The target is dihydroorotate oxidase B, electron transfer subunit, from Chthonomonas.

Target sequence: MYSTQESAIVPPLARQEIMAKIVTKRRIAQNVFEMVFHAPSIAHTAQAGQYVEILYGQDYAPLLRRPFSIYRVDRAQETFSILFLARGSFTSGLSQKRRGSFISIIGPLGRPFQWDTVQPRQHILVAGGIGAPPLYFLAETLHNARAYRDVGDIVVLNGARTRSLLIGIVEFSRLNVHLYTMTDDGTHGEKGLVTDRLRFLLEQPCHLPRTLYACGPNPMLKTVATIANEFRVPCQVSVETSMPCGIGFCNGCVVAQNTPQGTHYVRACWEGPVFDANTLVW

Starting minibinder: SREEELRKSWEEGKEKYEAAAAELRERLKKSNATDEMESIFRKIDELVDFLYGPGGEELFDPLEDPDDAEDILEYIEETIDDLKDELEELLENQ

Here is the predicted structure of the unmutated complex.
């Protein structure tokens, strides 16, 4: 019942800033960092596809919070992590913060991925570049749910332009999932696009109903959505990683959505970041 | 030193994998290995290539997270052992 989606928008007084300690920071690919925070409330409640908003500066810079997908959660240690590319002034500055520093964080925020908790499915996760984090969290969620129910198949298509830009290879490999790794230039795994592998996979017979989840560059999401429609497979996309950092995220994340009443615009940070792909205007 | 022990263990892990994988790869080609077994082997072979192949130390440094490195080596070994056991069961049922 989606009238409760409006009630999922938390009033400002219910969303509280926390000061989270940086536990570890490590570089995991070219200019890509994982940062781990101690934050019990986020670690205990986060769901795959959700994000946090981070601010770390004082005085005049940075002035605005930036959203980051939640990557990994350790409930026992009460930590969560984010993964980010240190390319702009905000992320470069964040990458320089030291272990033990306290960072202002609001979260967990946003609508998580929805997955079928009753009927087994072939779950196909399509990750491109820095879009891997929310899909790793989803893959781990599905993997762990196997302890309590028949989830079906978990398939991860993980791609990047080149070997040094692949995200989450070690982490995905350790899950009991079918993993296909692609690089555009063939420097690791299969040469080609994850969307080519997706089409090949969907052309094969499958005994289970299928569902797609995608996060990555906007051209990839558009292609995944087109393929999903062609094969009549449900598809959810996370749009947060397709919105450039540094453009005032809340105002720069507007997406067009088709409704029975016509096209309207919603903010990915408020109504998403996860949407049914068939409701978006590409 | 602890770093010397970890580095030795990490290199031994590569050598153990290469020895076990060479035999397993040949046996999988000659048998009616399931698509599942082939997929698992491909995944672990690609992981090892990622970790130990050209430039791998720039992508993963075992000295920066020794516990994670140890867990990865254990995972690789267990996965290979499980594939061998499954393959032996398959051949015994033929």
């Amino acid at each position: 019942m989606y009238s409760t989606q409006e009630s999922a928008i938390v009033p400002p007084l219910a969303r509280q800033e926390i000061m989270a300690k940086i536990v570890t920071k490590r570089r995991i690919a070219q200019n890509v960092f994982e940062m781990v925070f101690h934050a019990p409330s986020i670690a205990h409640t986060a769901q795959a596809g959700q994000y946090v908003e981070i601010l770390y500066g004082q005085d005049y810079a940075p002035l605005l919070r930036r959203p980051f997908s939640i990557y990994r959660v350790d409930r026992a240690q009460e930590t969560f992590s984010i993964l980010f590319l240190a390319r702009g002034s905000f992320t470069s500055g964040l990458s320089q913060k030291r272990r033990g520093s306290f960072i202002s964080i609001i979260g967990p925020l946003g609508r998580p991925f929805q997955w079928d908790t009753v009927q087994p499915r072939q779950h196909i996760l399509v990750a491109g570049g820095i879009g891997a984090p929310p899909l790793y969290f989803l893959a781990e969620t599905l993997h762990n749910a196997r302890a309590y129910r028949d989830v079906g198949d978990i398939v991860v298509l993980n791609g990047a332009r080149t070997r040094s830009l692949l995200i989450g290879i070690v982490e995905f490999s350790r899950l009991n999932v079918h993993l296909y790794t692609m690089t555009d230039d063939g420097t690791h795994g299969e040469k080609g696009l994850v969307t080519d592998r997706l089409r090949f996979l969907l052309e094969q017979p499958c005994h289970l109903p299928r569902t797609l989840y995608a996060c990555g560059p906007n051209p990839m999401l558009k292609t995944v959505a087109t393929i999903a429609n062609e094969f009549r497979v449900p598809c959810q996309v996370s749009v947060e990683t397709s919105m450039p950092c540094g453009i005032g995220f809340c105002n720069g994340c507007v997406v067009a959505q088709n409704t029975p009443q016509g096209t309207h615009y919603v903010r990915a940070c408020w109504e998403g970041p996860v949407f049914d792909a068939n409701t978006l205007v590409w | 030193s602890r770093e010397e022990e970890l580095r030795k263990s990490w290199e031994e892990g590569k050598e153990k994998y290469e020895a076990a994988a060479a035999e397993l790869r040949e046996r999988l080609k000659k048998s009616n290995a399931t698509d599942e077994m082939e997929s698992i082997f491909r995944k672990i072979d690609e992981l090892v290539d990622f970790l130990y192949g050209p430039g791998g130390e720039e992508l993963f440094d075992p000295l920066e997270d020794p516990d994670d490195a140890e867990d990865i080596l254990e995972y690789i070994e267990e996965t290979i052992d499980d594939l061998k056991d499954e393959l032996e069961e398959l051949l015994e049922n033929q």

Every structure and every change in binding described here is a computed prediction, and none has been measured.

## Trial 1: E36->K

The binder's E36, on helix 2, rests against the target's H178 and hydrogen-bonds to it. In the E36->K variant, the predicted hold on the target is far weaker, so the starting design remains the running best.

The variant cannot be placed reliably on the target, which leaves no new contacts to inspect. Reversing the charge may be the problem, since lysine cannot accept a hydrogen bond from histidine and would repel a protonated one.

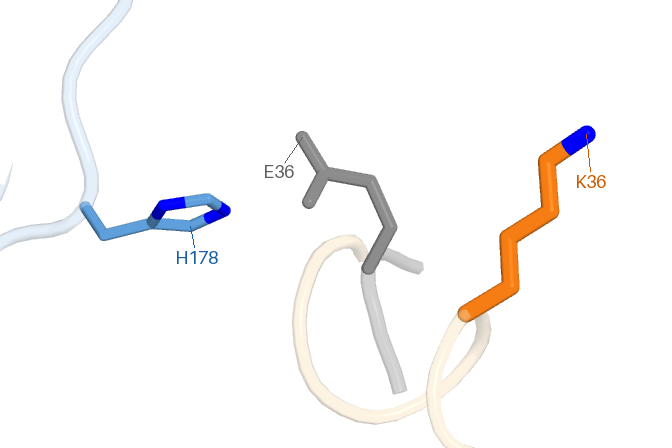
E36->K near the target's H178, laid onto the earlier pose, with the old side chain in gray, the new one in orange and the target in blue. Each close-up shows one of several predicted models, with close polar atoms joined by dashes; only those that persist from model to model count as bonds in the text.

## Trial 2: G55->R

G55 lies in a binder loop, just grazing the target's R163. The predicted effect of G55->R is much weaker binding, and the mutation is dropped.

Again, no dependable bound structure emerges. Glycine allows backbone shapes that other residues find costly, so the loop may need its flexibility or its small size. A positive charge beside R163 could add to the penalty.

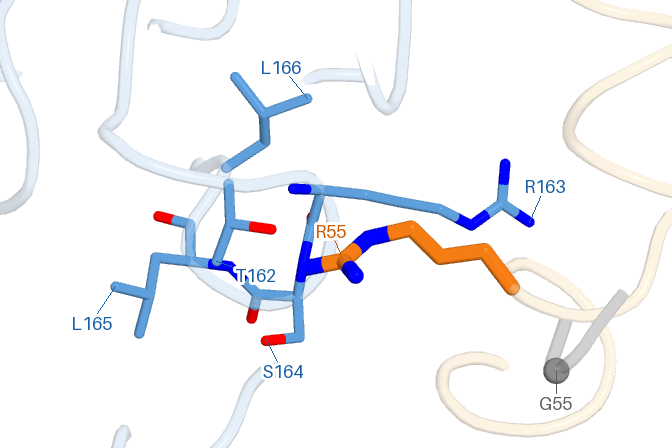
G55->R laid onto the earlier pose, beside the target's T162 through L166.

## Trial 3: D71->E

On the binder's helix 4, D71 hardly reaches the target's R174. With D71->E in place, the binder is expected to bind about as well as before, and the running best keeps D71.

The longer glutamate does form a salt bridge with R174. Its benefit may be offset by the cost of shedding water and ordering two flexible side chains.

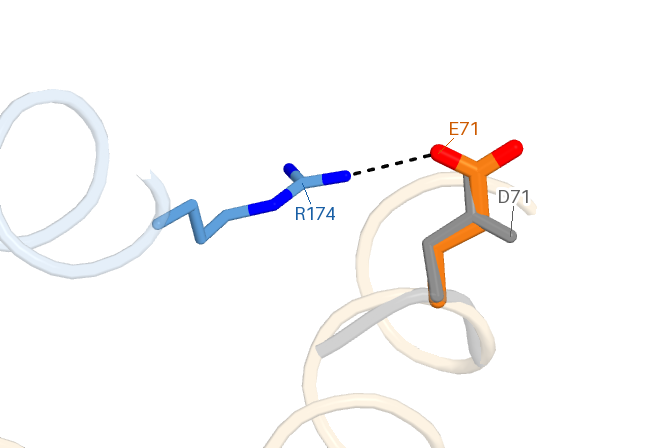
D71->E and the target's R174.

## Trial 4: P62->S

P62 sits in the binder's helix 3 and has no lasting contact with the target. P62->S yields a binder predicted to grip far more firmly, and it becomes the running best.

Serine makes no lasting contact either, but the whole binder shifts. Its E46 gains a hydrogen bond to the target's T181, while its F50 settles against the target's R163 and its G55 backbone bonds to that same arginine. The binder gives up hydrogen bonds from E36 to H178, from K43 to the S173 backbone, and from the D49 backbone to R163. Proline restricts the backbone and lacks the amide hydrogen that helices use, so removing it plausibly lets the binder seat itself better.

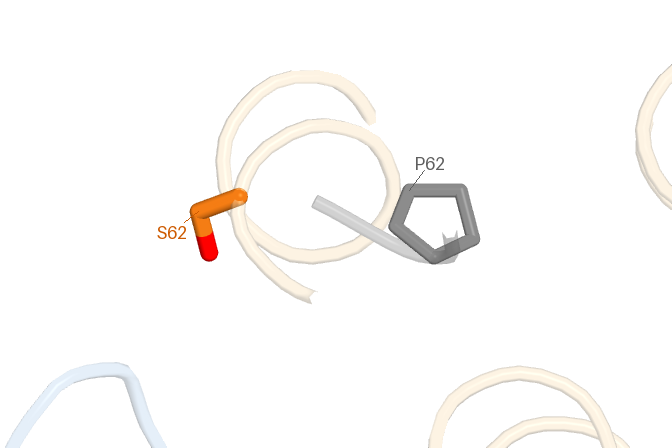
P62->S with the old binder laid onto the new pose, and no target residue near enough to draw.

## Trial 5: R42->V/L63->W/D71->Q

The binder's R42, on helix 2, hydrogen-bonds to the backbone of the target's L179 and lies against Y180. Its loop residue L63 touches the target's R27, and its D71 has no steady partner. All told, the R42->V/L63->W/D71->Q variant is predicted to bind more weakly, and it is set aside.

None of the new residues keeps a steady contact. Valine cannot replace arginine's side-chain hydrogen bond, and tryptophan may not fit where leucine does, but this trial cannot divide the blame.

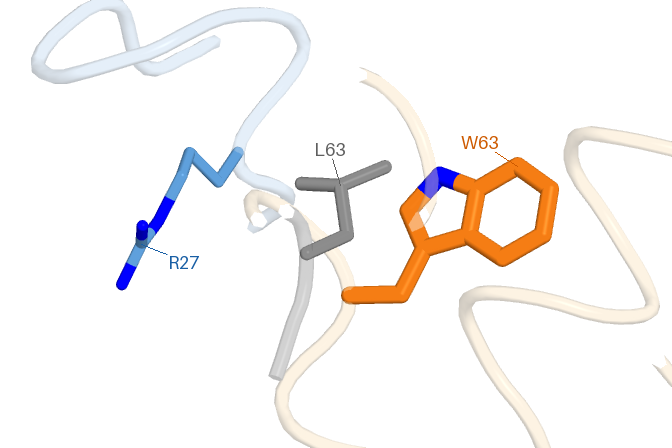
L63->W and the target's R27.

## Trial 6: R42->Q

Here the binder's R42, partner of the target's L179 and Y180, changes alone. With R42->Q, the computed affinity falls, so arginine stays.

Glutamine only brushes L179. Elsewhere, the binder's I72 meets the target's I28 and its D82 pairs with R174, while its L47 and Y75 lose their packing against the target's S173 and R174, respectively. Both glutamine and valine are shorter than arginine, which suggests that this position needs a long hydrogen-bond donor that can also lie along the tyrosine ring.

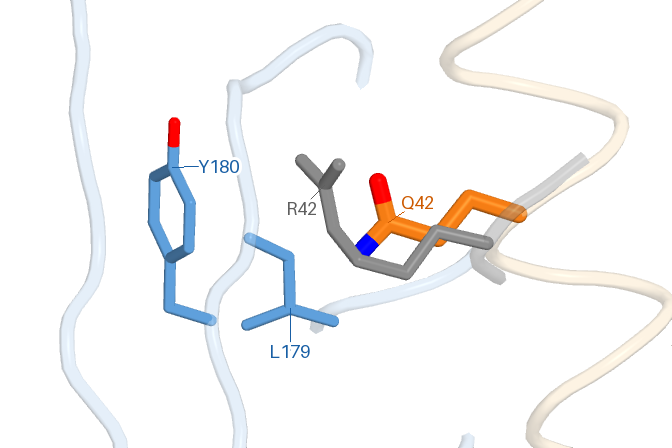
R42->Q with the target's L179 and Y180.

## Trial 7: I76->L

I76, on the binder's helix 4, nestles against the target's V170. In the I76->L variant, the modelled hold on the target is far weaker, and the running best is unchanged.

Leucine still touches V170, so the contacts do not explain the drop. The two side chains have the same atoms but branch differently, and that shape may matter at the interface or within the binder.

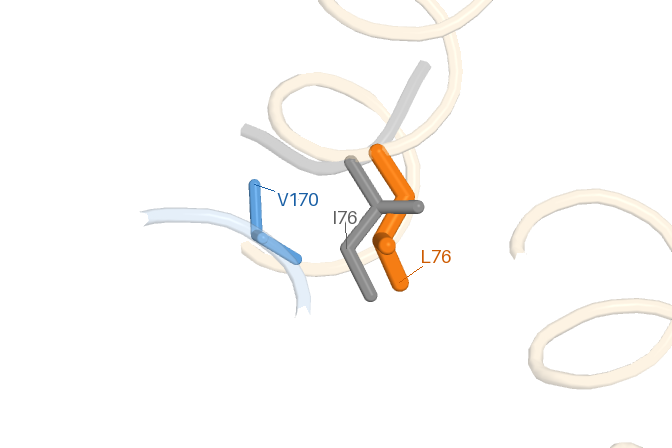
I76->L and the target's V170.

## Trial 8: K43->G/F50->W/G55->E

On helix 2, the binder's K43 lies against the target's S173 and hydrogen-bonds to the backbone of L175 and V177. The binder's F50 sits against the target's R163, I169 and H188, and both F50 and G55 bond to R163 through their backbones. The predicted effect of K43->G/F50->W/G55->E is much weaker binding, and the combination is dropped.

G43 loses the lysine's hydrogen bonds. W50 keeps the phenylalanine's contacts and adds the target's L166, while E55 touches the target's R163 and T187 without the glycine's backbone bond. The binder's E46 gains contacts with T181 and H188, but its R42 lets go of L179 and Y180. Removing the lysine and constraining the loop are both plausible causes, though neither is isolated here.

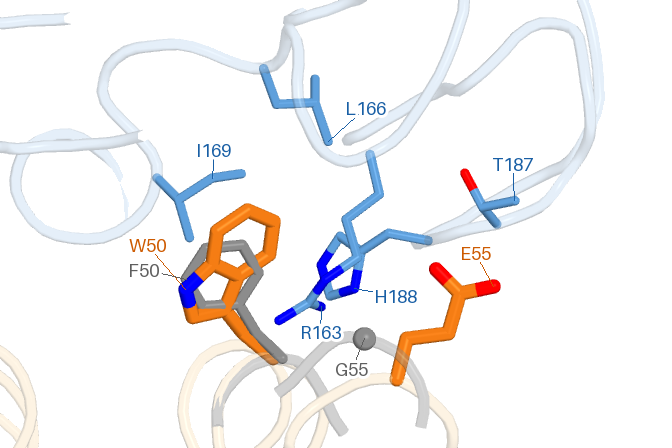
F50->W/G55->E among the target's R163, L166, I169, T187 and H188.

## Trial 9: G55->W

In the running best, the binder's G55 backbone hydrogen-bonds to the target's R163. With G55->W in place, the binder is expected to bind worse, so glycine stays.

Tryptophan only skims the target's I28 and R163, and the backbone bonds to R163 from binder positions 55 and 50 both disappear. Variants with positive, negative and aromatic residues at 55 have all lost ground, though glutamate came with other mutations. A loop that needs glycine's size or flexibility fits this pattern better than charge alone.

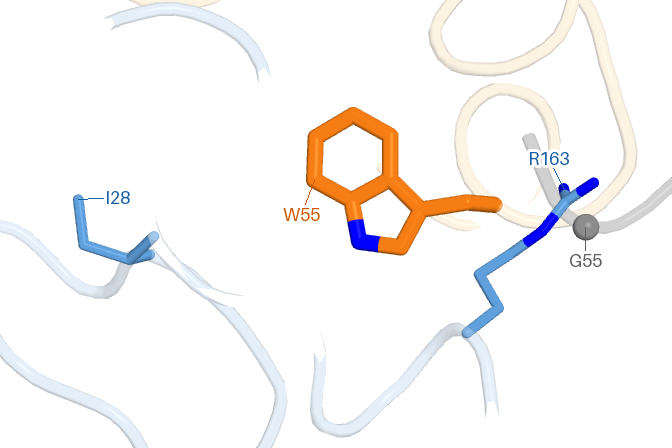
G55->W with the target's I28 and R163.

## Trial 10: E46->I

E46, on the binder's helix 2, hydrogen-bonds to the target's T181. E46->I yields a binder predicted to grip more firmly than the running best, and the mutation is carried forward alongside P62->S.

Isoleucine presses against L179 and T181 on a target strand. The binder also gains a hydrogen bond from S39 to the target's H178 and a salt bridge from E58 to the target's R163. The leucine and the threonine's methyl group offer a nonpolar surface, which probably suits a hydrophobic partner better than a partly buried charge.

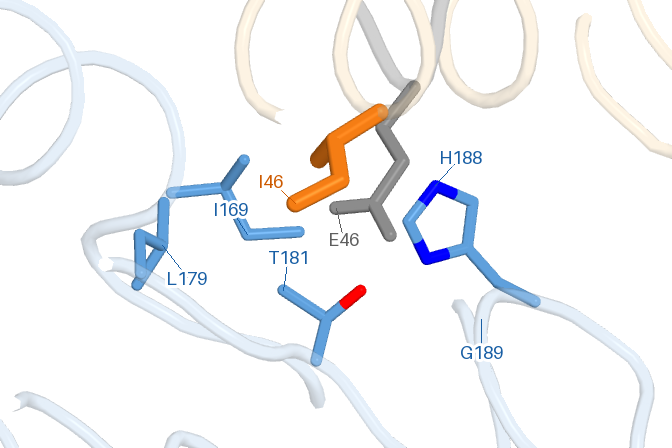
E46->I with the target's I169, L179, T181, H188 and G189.

## Trial 11: L47->V/F50->W/I72->R

The binder's L47, on helix 2, contacts the target's I169, V170 and S173. Its F50 still lies against R163, I169 and H188, and its I72, on helix 4, touches the target's I28. All told, the L47->V/F50->W/I72->R variant binds more strongly in the prediction and becomes the running best.

V47 has only glancing contact with V170 and S173, W50 adds the target's L166, and R72 forms a salt bridge with the target's E171. The binder's K43 regains its bond to the S173 backbone and its S62 backbone bonds to R27, although its L63 leaves A29 and its Y75 loses a hydrogen bond to E171.

The larger ring and the new charge pair may both help, but no single mutation can take the credit. F50->W also appears in trial 8, with different partners and the opposite outcome, so a losing combination does not rule out its members.

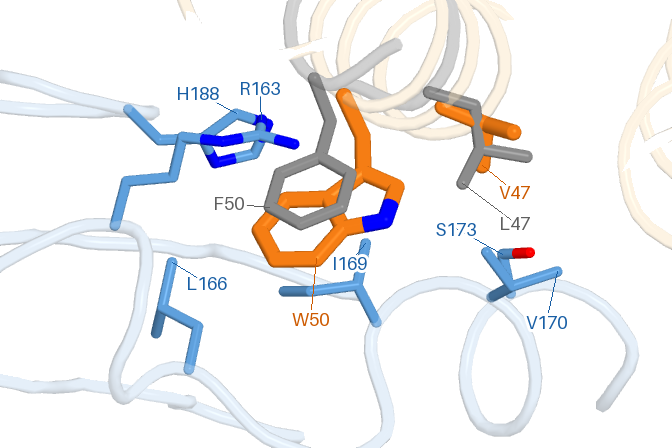
L47->V/F50->W among the target's R163, L166, I169, V170, S173 and H188.

## Trial 12: W50->Y

The binder's W50 spans the target's R163, L166, I169 and H188. With W50->Y, the computed affinity stays about where it was, and the running best keeps tryptophan.

Tyrosine retains the backbone bond to R163 and touches the target's I169, V170 and H188. The binder picks up packing against the target's R26, A29 and Q30, while its G55 and E58 lose their links to R163 and its S62 loses the bond to R27. These changes may roughly cancel, suggesting that more than one aromatic ring can serve here.

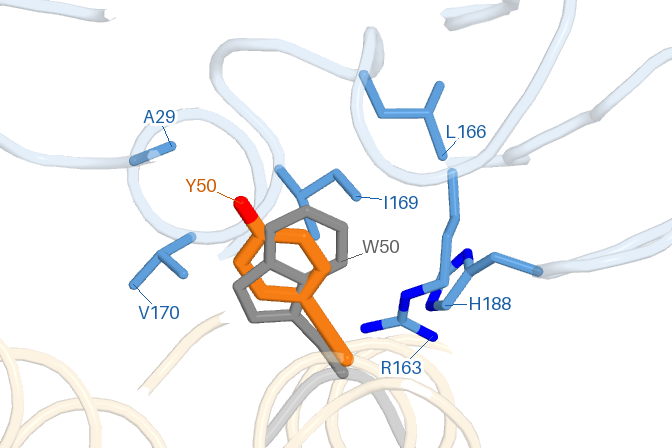
W50->Y with the target's A29, R163, L166, I169, V170 and H188.

## Trial 13: Y75->W

Y75, on the binder's helix 4, leans on the target's V170 and R174. In the Y75->W variant, the predicted hold is essentially unchanged, so tyrosine stays.

Tryptophan keeps both partners and adds the target's E171, while the binder's S62 loses its backbone bond to R27. Tyrosine may already cover the useful part of this surface.

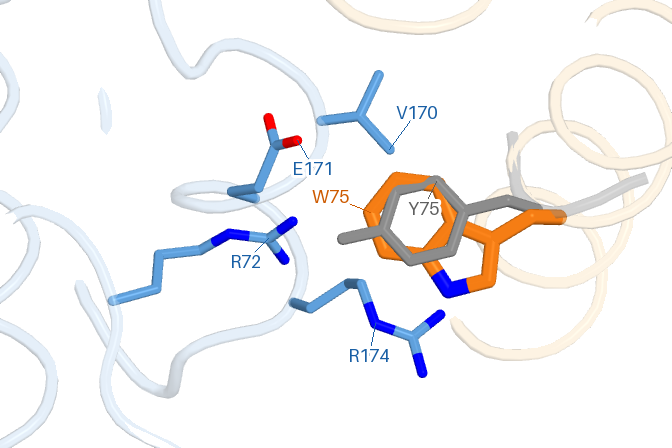
Y75->W with target residues R72, V170, E171 and R174.

## Trial 14: S62->D

The binder's S62 now touches the target's A29 and bonds to R27 through its own backbone. The predicted effect of S62->D is that binding gets neither stronger nor weaker, and serine is retained.

Aspartate scarcely meets R27. The binder's D61 backbone bonds to that arginine instead, and its E64 loses a salt bridge to it. Since serine and aspartate fare alike, the large predicted gain in trial 4 probably comes from removing proline.

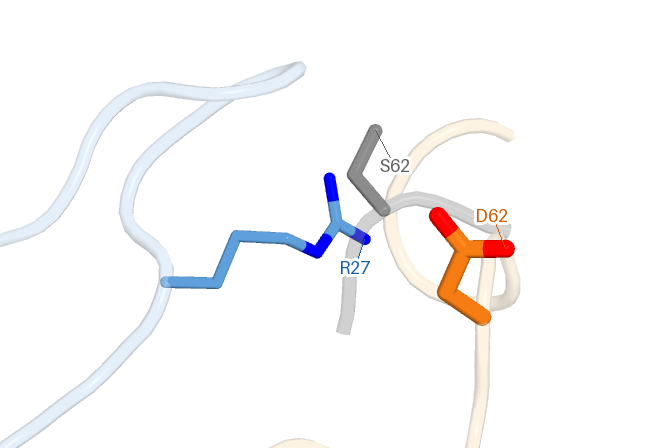
S62->D near the target's R27, with the old binder laid onto the new pose.

## What this target wants

The best design overall comes from trial 11. It carries E46->I/L47->V/F50->W/P62->S/I72->R and is predicted to bind far better than the start, with a confidently modelled interface.

Final sequence: SREEELRKSWEEGKEKYEAAAAELRERLKKSNATDEMESIFRKIDIVVDWLYGPGGEELFDSLEDPDDAEDRLEYIEETIDDLKDELEELLENQ

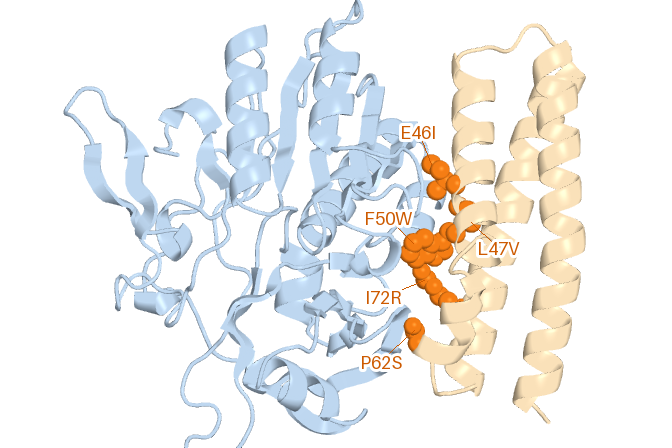
The final complex, with the target in pale blue, the binder in pale orange and the side chains that differ from the start as orange spheres.

On the binder's helix 2, the predictions favor long hydrogen-bond donors at 42 and 43 to reach the target's backbone between S173 and L179, with the clearer evidence for R42. They favor hydrophobic isoleucine at 46, against the target's L179 and T181, and an aromatic ring at 50, against I169 and H188, where tryptophan and tyrosine fare alike.

On helix 4, they favor isoleucine at 76 against the target's V170, and tyrosine or tryptophan at 75 across V170 and R174. Arginine at binder position 72 complements the target's E171, although it and V47 are supported only as part of a combination.

Between those helices, the predictions favor glycine at 55, next to the target's R163, and a small polar residue at 62. They argue against proline at 62, large side chains at 55, lysine at 36, shorter replacements for R42, and even the seemingly mild swap to leucine at 76.